Side-chain replacements in a nanobody modelled against a DUF3467 protein

The starting design was a nanobody of 116 residues, modelled with its three variable loops (CDRs) against the β-strands and an adjoining loop of a DUF3467 domain-containing protein from Methanosarcinales. Every structure and binding verdict here was predicted, and none was measured. Residues are numbered sequentially along each chain, not by an antibody scheme.

Target: MDKENKTEQTAEKVKRIDFTFYSNLAMVSCSDSDFFIDFMQGPPEGDALSTARIFMAPEHAKRVLKALEKVITEFEERKQVQEE

Starting nanobody: QVQLVESGGGLVRTGGSLRLSCAASGSSSSNRLYKWYRQAPGLQREWIATILPFDPPDYASSVEGRFTGSRENEETVYLYLNNLEPEDTAVYYCEVYVNRDNRNYWGQGTQVTVSS

This is the structural model for those sequences.
Amino acid sequence: MDKENKTEQTAEKVKRIDFTFYSNLAMVSCSDSDFFIDFMQGPPEGDALSTARIFMAPEHAKRVLKALEKVITEFEERKQVQEE
Amino acid sequence: QVQLVESGGGLVRTGGSLRLSCAASGSSSSNRLYKWYRQAPGLQREWIATILPFDPPDYASSVEGRFTGSRENEETVYLYLNNLEPEDTAVYYCEVYVNRDNRNYWGQGTQVTVSS
Repeated sequence: MDKENKTEQTAEKVKRIDFTFYSNLAMVSCSDSDFFIDFMQGPPEGDALSTARIFMAPEHAKRVLKALEKVITEFEERKQVQEE
Repeated sequence: QVQLVESGGGLVRTGGSLRLSCAASGSSSSNRLYKWYRQAPGLQREWIATILPFDPPDYASSVEGRFTGSRENEETVYLYLNNLEPEDTAVYYCEVYVNRDNRNYWGQGTQVTVSS
């Protein structure tokens, strides 16, 4: 029961995952009103084999940045403990 | 629109070195992906290096250990050519991918000629 906010949930919901994508390169850009990330996959010598572009409003991009930082920080801390 | 200008080519003796530069115009709040290619007369264009935004560059095996790529900033990248051989004689091209445009841009190329 990890509901991230201690809220109890009694019904199981099946979440829809519309697509799954492995990425080995990301490119970030913004315009006047949007941020977007291209998650790319491909060999270094060629064009990307596939690209997924995700558009976000600026405030959402800020939240994504903070979420990634938090999870990466926790990952690195656990990695250090395991190596001792 | 992005304009690309390669420079730094020239005539050099076997065993010599050159530094190629690639300068891209235009402004962007984005990462840019740079690649170096070369083309000798009558041959297909050959990929030789990819200058990644955050990782070390990738190189073709034909230039491994002799060529080094670097990034000064999002507008300028370099390719250091060391221990040059006559087989390295080619026109060297820089390519930039600008994801905002979903386009690749190419320069006019810079000639490298290695004499024996």

In CDR1, S30 and N31 hydrogen-bonded to the target's S29 and V28, L33 lay against its L25 and M27, and K35 bonded to its G46 backbone. Framework residue W47, with T50 and D58 of CDR2, met the target loop at P44 and E45, while P53 touched target L25. In CDR3, Y97 covered the target's M27 and M40, R100 rested on its F36, and N99 hydrogen-bonded to its M27, S29, D38 and R53. Each round made replacements in the nanobody and compared the variant with the best design so far, called the reference.

Round 1. R32→I altered a CDR1 residue that only grazed target M27, and Y97→I removed the ring lying on target M27 and M40. The variant was expected to be a weaker binder. It could not be placed reliably on the target. Methionine sulfur interacts well with aromatic rings, so isoleucine may have been a poor substitute at 97, although the two replacements could not be separated.

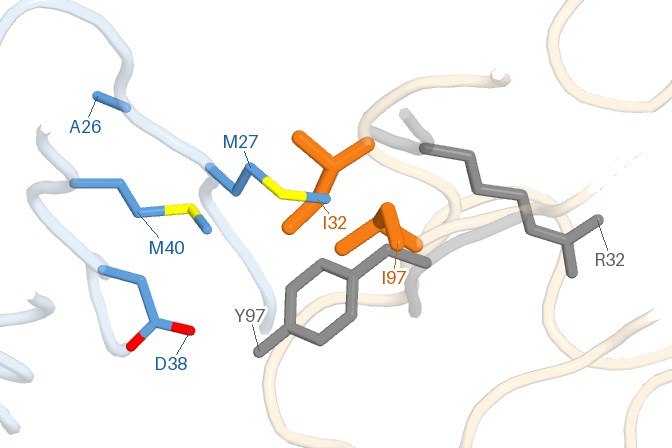
Y97→I and R32→I near target A26, M27, D38 and M40, with the variant laid onto the earlier pose, old side chains in gray, new ones in orange and target residues in blue. The close-ups each come from a single predicted structure, whose polar contacts are dashed; some don't hold up in repeat predictions, and the text doesn't count them.

Round 2. L52→Y enlarged a CDR2 residue that brushed target L25, while Y97→L again replaced the ring over the target's methionines. Predicted affinity fell, and the model found no dependable arrangement of the chains. Hydrophobicity alone may not have sufficed at 97, or tyrosine may have crowded position 52.

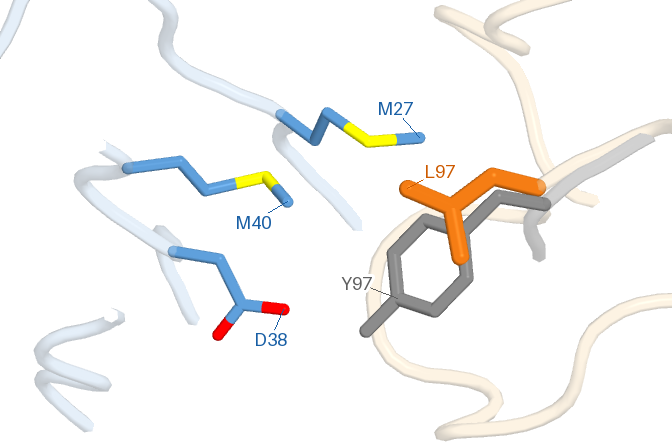
Y97→L beside target M27, D38 and M40, with the variant superimposed on the earlier pose.

Round 3. N31→S shortened the residue hydrogen-bonded to the backbone of target V28, and D58→S removed a charge next to target P44. The modelled interface improved, and this variant became the reference. S31 kept the V28 bonds and also rested against target M27, while S58 stayed on P44. The nanobody's S29 now paired backbone to backbone with target C30, and its T50 engaged target E45, although its S30, L33 and W47 each lost some packing. The smaller serine may have let CDR1 settle along the strand, and removing an aspartate may have eased the approach to an acidic loop.

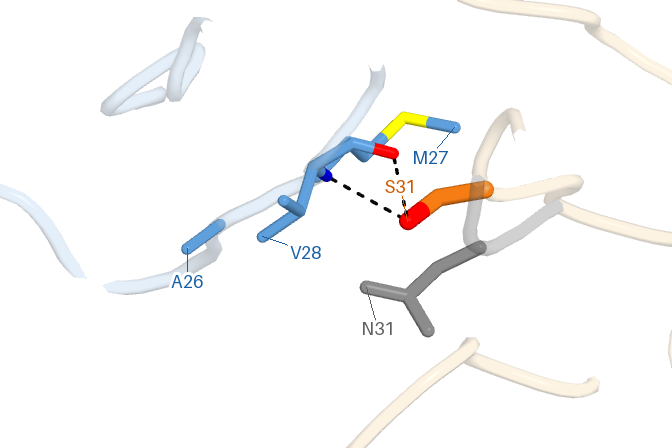
N31→S alongside target A26, M27 and V28.

Round 4. Y97→K replaced the ring on target M27, and R100→K the arginine that lay on target F36 and bonded to the target's C30 backbone. The pair was computed to be strongly unfavorable, leaving no trustworthy pose. Lysine at 97 would have brought charge to a nonpolar patch, and at 100 it lacked arginine's flat guanidinium group; either could have contributed.

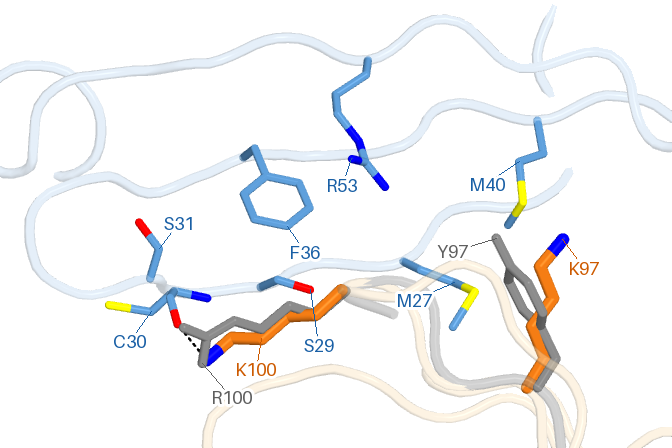
R100→K and Y97→K with target M27, S29, C30, S31, F36, M40 and R53.

Round 5. L52→M changed the leucine now resting on target L25. N99→F replaced an asparagine that touched target M27 and hydrogen-bonded to target D38 and, through its own backbone, R53. Predicted affinity fell sharply, and the position of the nanobody became uncertain. A phenyl ring could not bond to D38 and was probably too bulky for this partly polar site.

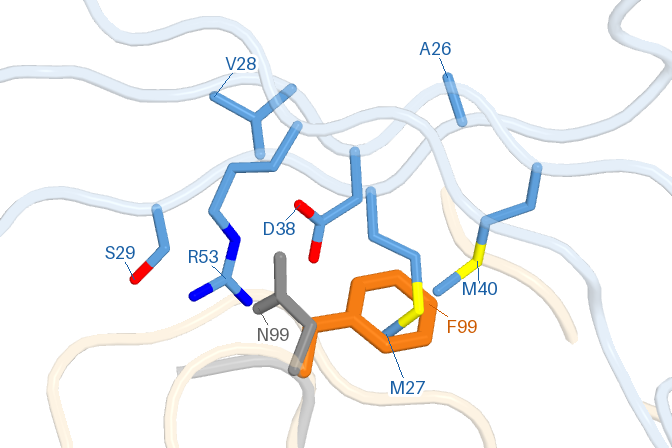
N99→F among target M27, S29, D38, M40 and R53, with the variant laid onto the earlier pose.

Round 6. L33→T changed a residue in light contact with target L25 and M27, and Y97→D put an acid in place of the ring on M27. Together they were predicted to be very harmful, and no reliable complex emerged. Both removed nonpolar surface facing M27, and the aspartate would probably have been costly to bury there.

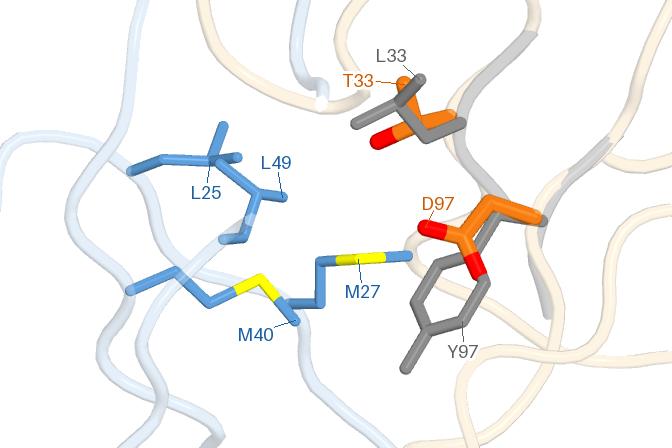
L33→T and Y97→D near target L25, M27, M40 and L49, with the variant overlaid on the earlier pose.

Round 7. S29→Y and S30→T changed neighboring CDR1 serines. The first bonded through its backbone to the target's S29 and C30, and the second to the target's S29. The variant was expected to be a stronger binder and was adopted as the reference. Those hydrogen bonds persisted, and Y29 additionally leaned on target C30. This added surface may have helped, as may threonine's preference for the extended backbone needed in strand pairing.

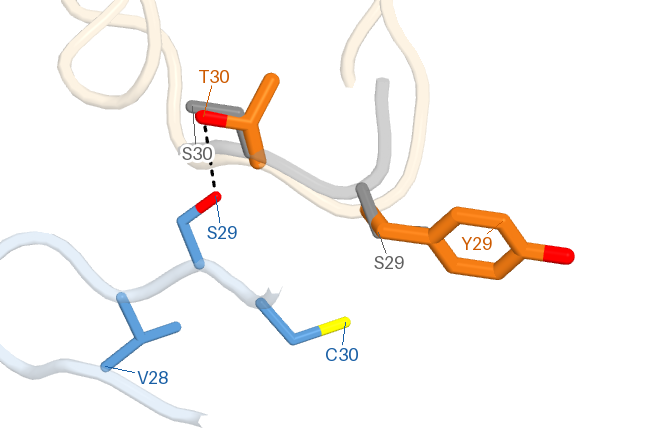
S29→Y and S30→T beside target V28, S29 and C30.

Round 8. T50→N replaced the threonine that lay against target E45 and bonded to its backbone, and R100→Y the arginine at target C30 and F36. The modelled interface deteriorated. N50 bonded to the target's P44 backbone instead, and the nanobody's K35 no longer rested against target G46. Y100 touched target S29 and F36 but lacked the C30 bond. Retaining nonpolar contact with F36 apparently did not offset these losses.

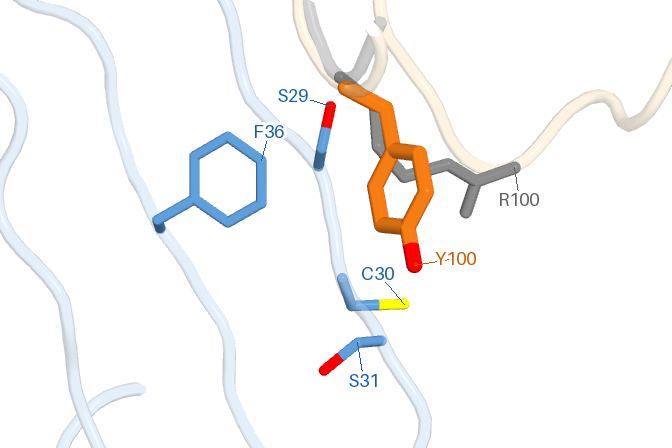
R100→Y with target S29, C30, S31 and F36.

Round 9. S31→N restored the original residue where serine lay against target M27 and V28, and F54→M removed a CDR2 ring resting on target A26 and V28. This combination was computed to be unfavorable. N31 kept the V28 hydrogen bonds but not the packing, and M54 made no lasting contact. Reduced coverage of the strand probably outweighed the new contacts made by the nanobody's T30 and P53.

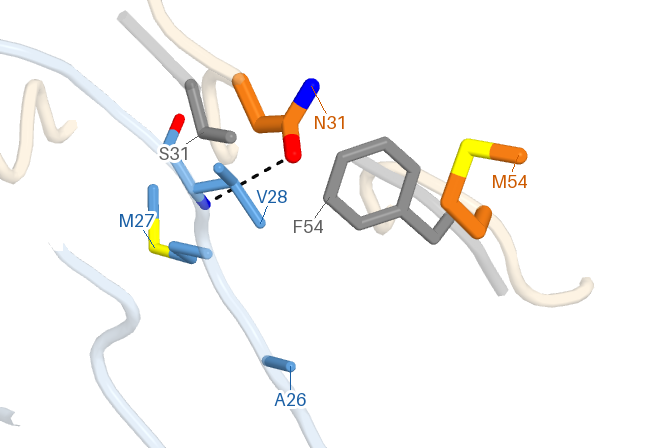
S31→N and F54→M along target A26, M27 and V28.

Round 10. L52→E introduced an acid at the contact with target L25, and R100→W replaced the arginine at target C30 and F36. Predicted affinity fell. E52 still touched L25, and W100 spread over the target's S29, S31 and F36 without bonding to C30. The nanobody's T50 moved its hydrogen bond from target E45 to P44, and its K35 lost a salt bridge with target D47. Extra negative charge may have been ill suited to this acidic neighborhood.

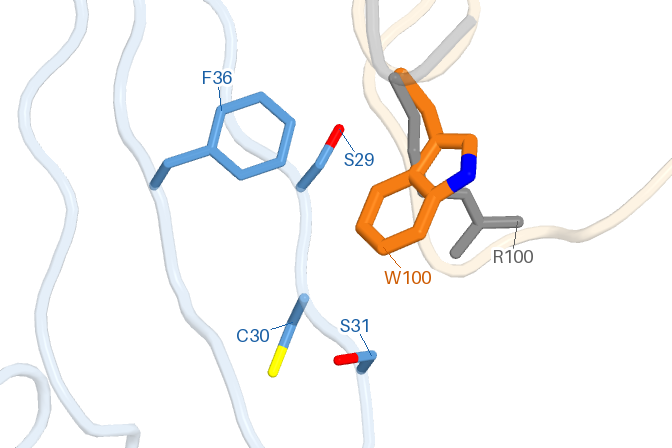
R100→W against target S29, C30, S31 and F36.

Round 11. K35→L removed the lysine that engaged target G46 and D47, and N99→Y the asparagine at target M27, D38 and R53. The variant was expected to be a much weaker binder, and it had no credible placement. Leucine could not form the salt bridge, and a ring at 99 may again have been too large.

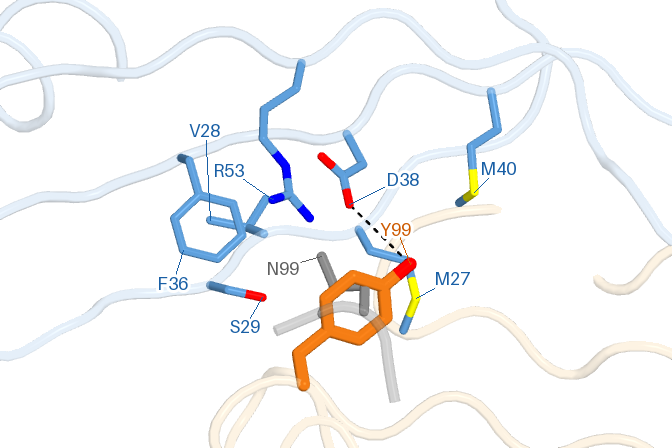
N99→Y surrounded by target M27, V28, S29, F36, D38, M40 and R53.

Round 12. L52→I exchanged the leucine on target L25 for its isomer, and Y97→S removed the ring from target M27. The modelled interface deteriorated markedly, although a pose was retained. I52 still met L25, whereas S97 scarcely reached M27, which made the missing ring the likelier cause. The nanobody's K35 and F54 also lost packing against target G46 and A26, respectively.

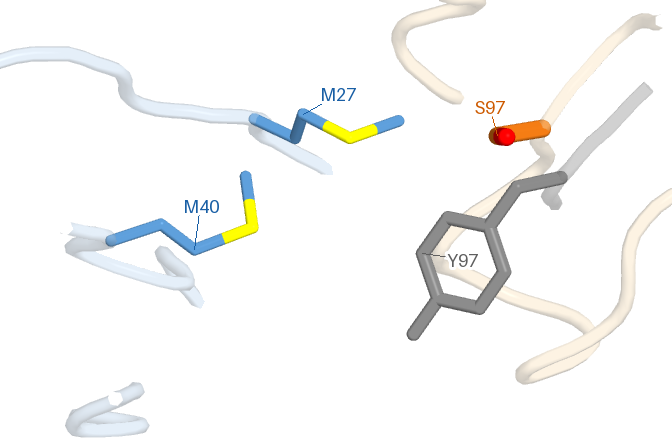
Y97→S facing target M27 and M40.

Round 13. S31→D placed an acid where serine had fitted against target M27 and V28, and Y97→P replaced the tyrosine on M27. The replacements were predicted to be severely harmful, with no convincing pose. Aspartate may have been repelled by backbone carbonyls of the target strand, while proline lacked the aromatic surface and could have distorted CDR3.

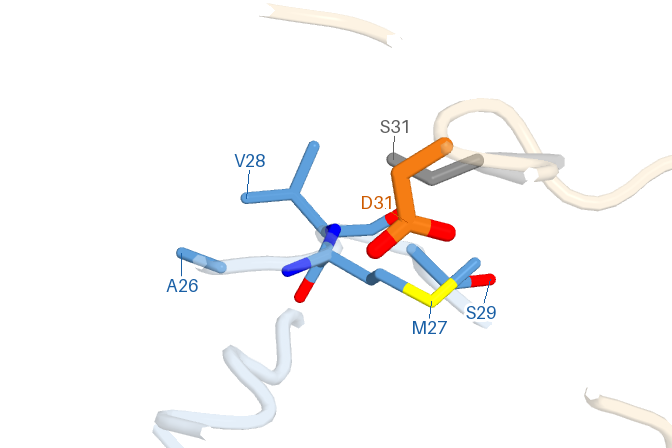
S31→D beside target A26, M27, V28 and S29, with the variant laid onto the earlier pose.

Round 14. P53→E changed a proline that skimmed target A26 and M27, and S58→P replaced a serine that touched target P44 and by now bonded to its backbone. Predicted affinity fell. E53 found no stable partner, and P58, unable to donate a hydrogen bond, merely touched P44. The nanobody's K35 also lost its salt bridge to target D47, suggesting a looser hold on the loop.

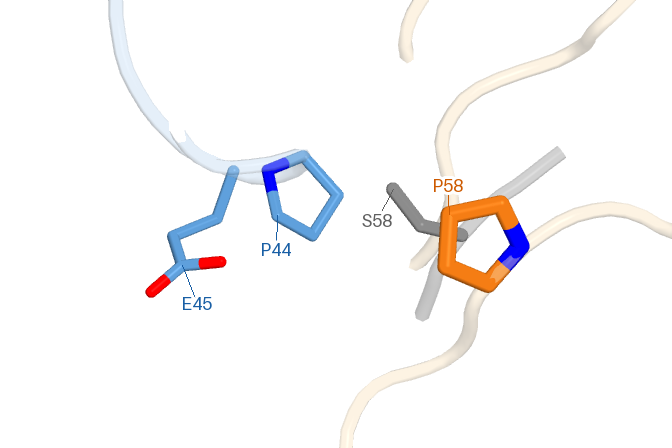
S58→P next to target P44 and E45.

Round 15. S28→R changed a CDR1 residue with no persistent target contact, and R32→K one that only grazed target M27. The pair was computed to be favorable and was carried into the reference. R28 remained out of contact and K32 marginal, while the nanobody's T30 and P53 settled against target S29 and M27, respectively. The replaced residues' own contacts did not explain the gain, which may have come from loop shape or added positive charge.

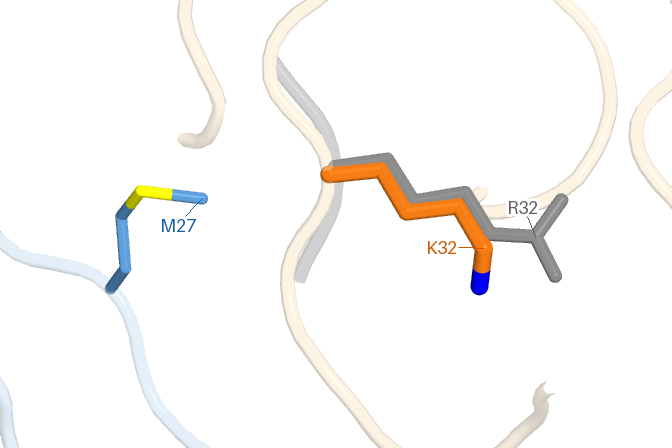
R32→K near target M27.

Round 16. S31→N was made at the contact with target M27 and V28, together with P53→I at the contact with M27. The variant was expected to be a weaker binder. Both new residues kept their predecessors' contacts, so local interactions offered little explanation. The cost may have lain elsewhere, as the nanobody's K35, F54 and R100 each lost an interaction, with target G46, A26 and S29, respectively.

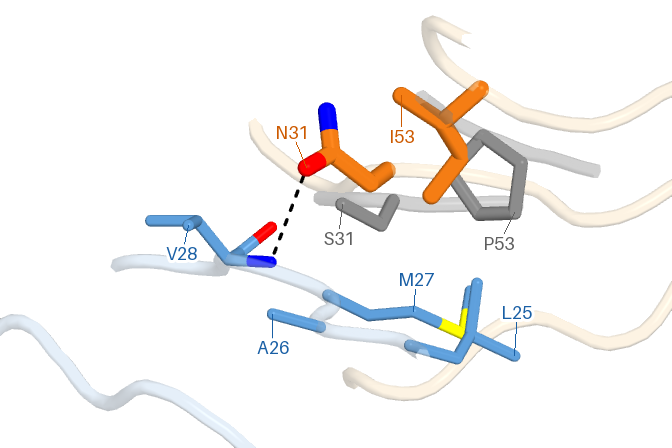
S31→N and P53→I with target L25, A26, M27 and V28.

Round 17. T50→L removed the hydroxyl-bearing residue bonded to the backbone of target E45, and P53→N replaced the proline on target M27. These changes were predicted to be harmful. L50 touched target P44 without a hydrogen bond, N53 made no consistent contact, and the nanobody's S58 lost its bond to P44. The loop's exposed backbone seemed to need small polar partners, though the loss of proline may also have mattered.

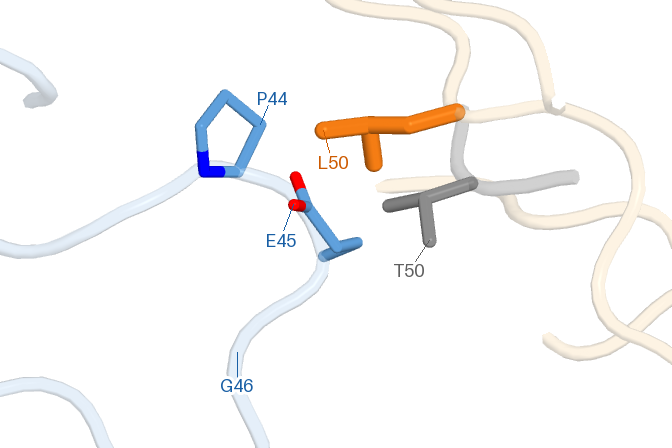
T50→L beside target P44, E45 and G46.

Round 18. F54→E replaced the ring on target A26, and N99→S shortened the residue at target M27, D38 and R53. The modelled interface deteriorated. S99 preserved those contacts and added a hydrogen bond to target S29, whereas E54 lost touch with the target. The missing phenylalanine was therefore the more plausible cause, although the nanobody's K35 and R100 also lost contacts.

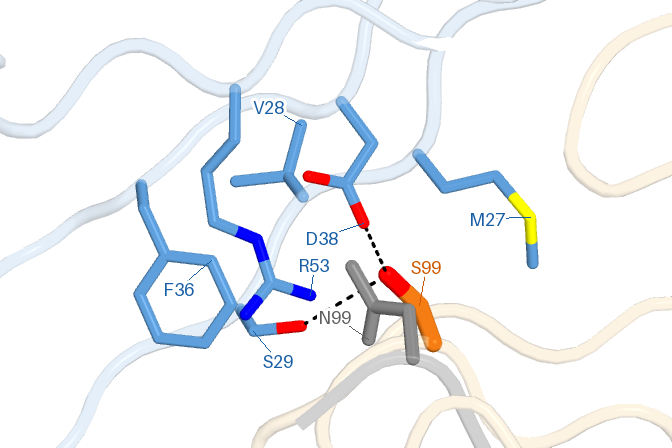
N99→S among target M27, V28, S29, F36, D38 and R53.

Round 19. L52→M changed the leucine on target L25, and N99→Y the asparagine at target M27, D38 and R53. Predicted affinity dropped steeply, and the complex could not be modelled with confidence. Every aromatic residue tried at 99 had accompanied a loss of the pose, which pointed to limited room there, though methionine at 52 was never tested apart from such a ring.

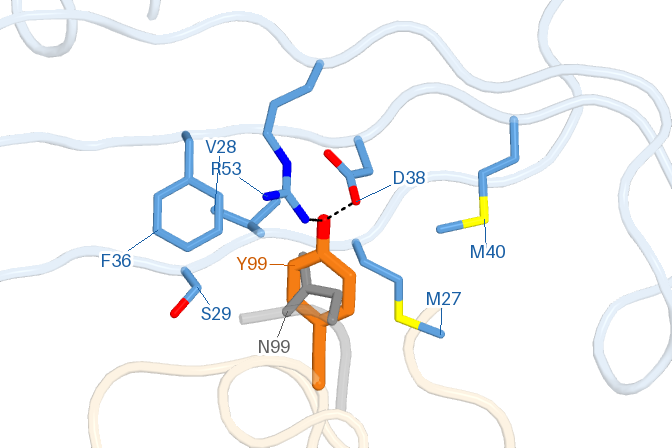
N99→Y with target M27, V28, S29, F36, D38, M40 and R53.

The best design overall was the reference from round 15, which carried S28→R, S29→Y, S30→T, N31→S, R32→K and D58→S. It was expected to be a much stronger binder than the starting nanobody, although its modelled interface was only moderately confident.

Final nanobody: QVQLVESGGGLVRTGGSLRLSCAASGSRYTSKLYKWYRQAPGLQREWIATILPFDPPSYASSVEGRFTGSRENEETVYLYLNNLEPEDTAVYYCEVYVNRDNRNYWGQGTQVTVSS

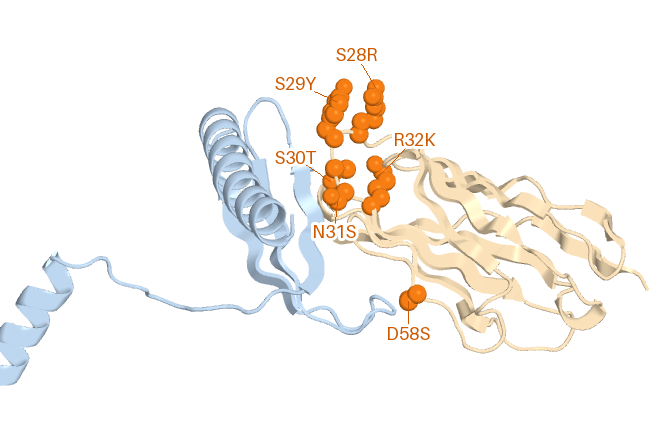
The whole final complex, with the target in pale blue, the nanobody in pale orange and side chains that differ from the start as orange spheres.

Because replacements always came in pairs, preferences at single positions remained inferences. The predictions favored a CDR1 that paired with the target's V28–C30 backbone, with tyrosine, threonine and a small serine at nanobody positions 29 to 31. They also favored nonpolar cover for the target's L25, A26 and M27, supplied by the nanobody's L33, L52, P53, F54 and Y97. Tyrosine at 97 appeared especially important, since every variant lacking it was predicted to bind more weakly.

The remaining sites called for polar side chains. The models favored a compact hydrogen-bonding residue at nanobody position 99, facing target D38, and arginine at 100, which in the final complex lay on target F36, bonded to target S29 and formed a salt bridge with target D34. Along the target's P44–D47 loop, they favored the small hydroxyl-bearing T50 and S58 beside the framework W47, with K35 pairing with the target's D47. They disfavored variants that placed aromatic residues at 99 or 100, introduced acids facing the target's nonpolar strand, or gave up the hydrogen bonds and salt bridge holding its loop.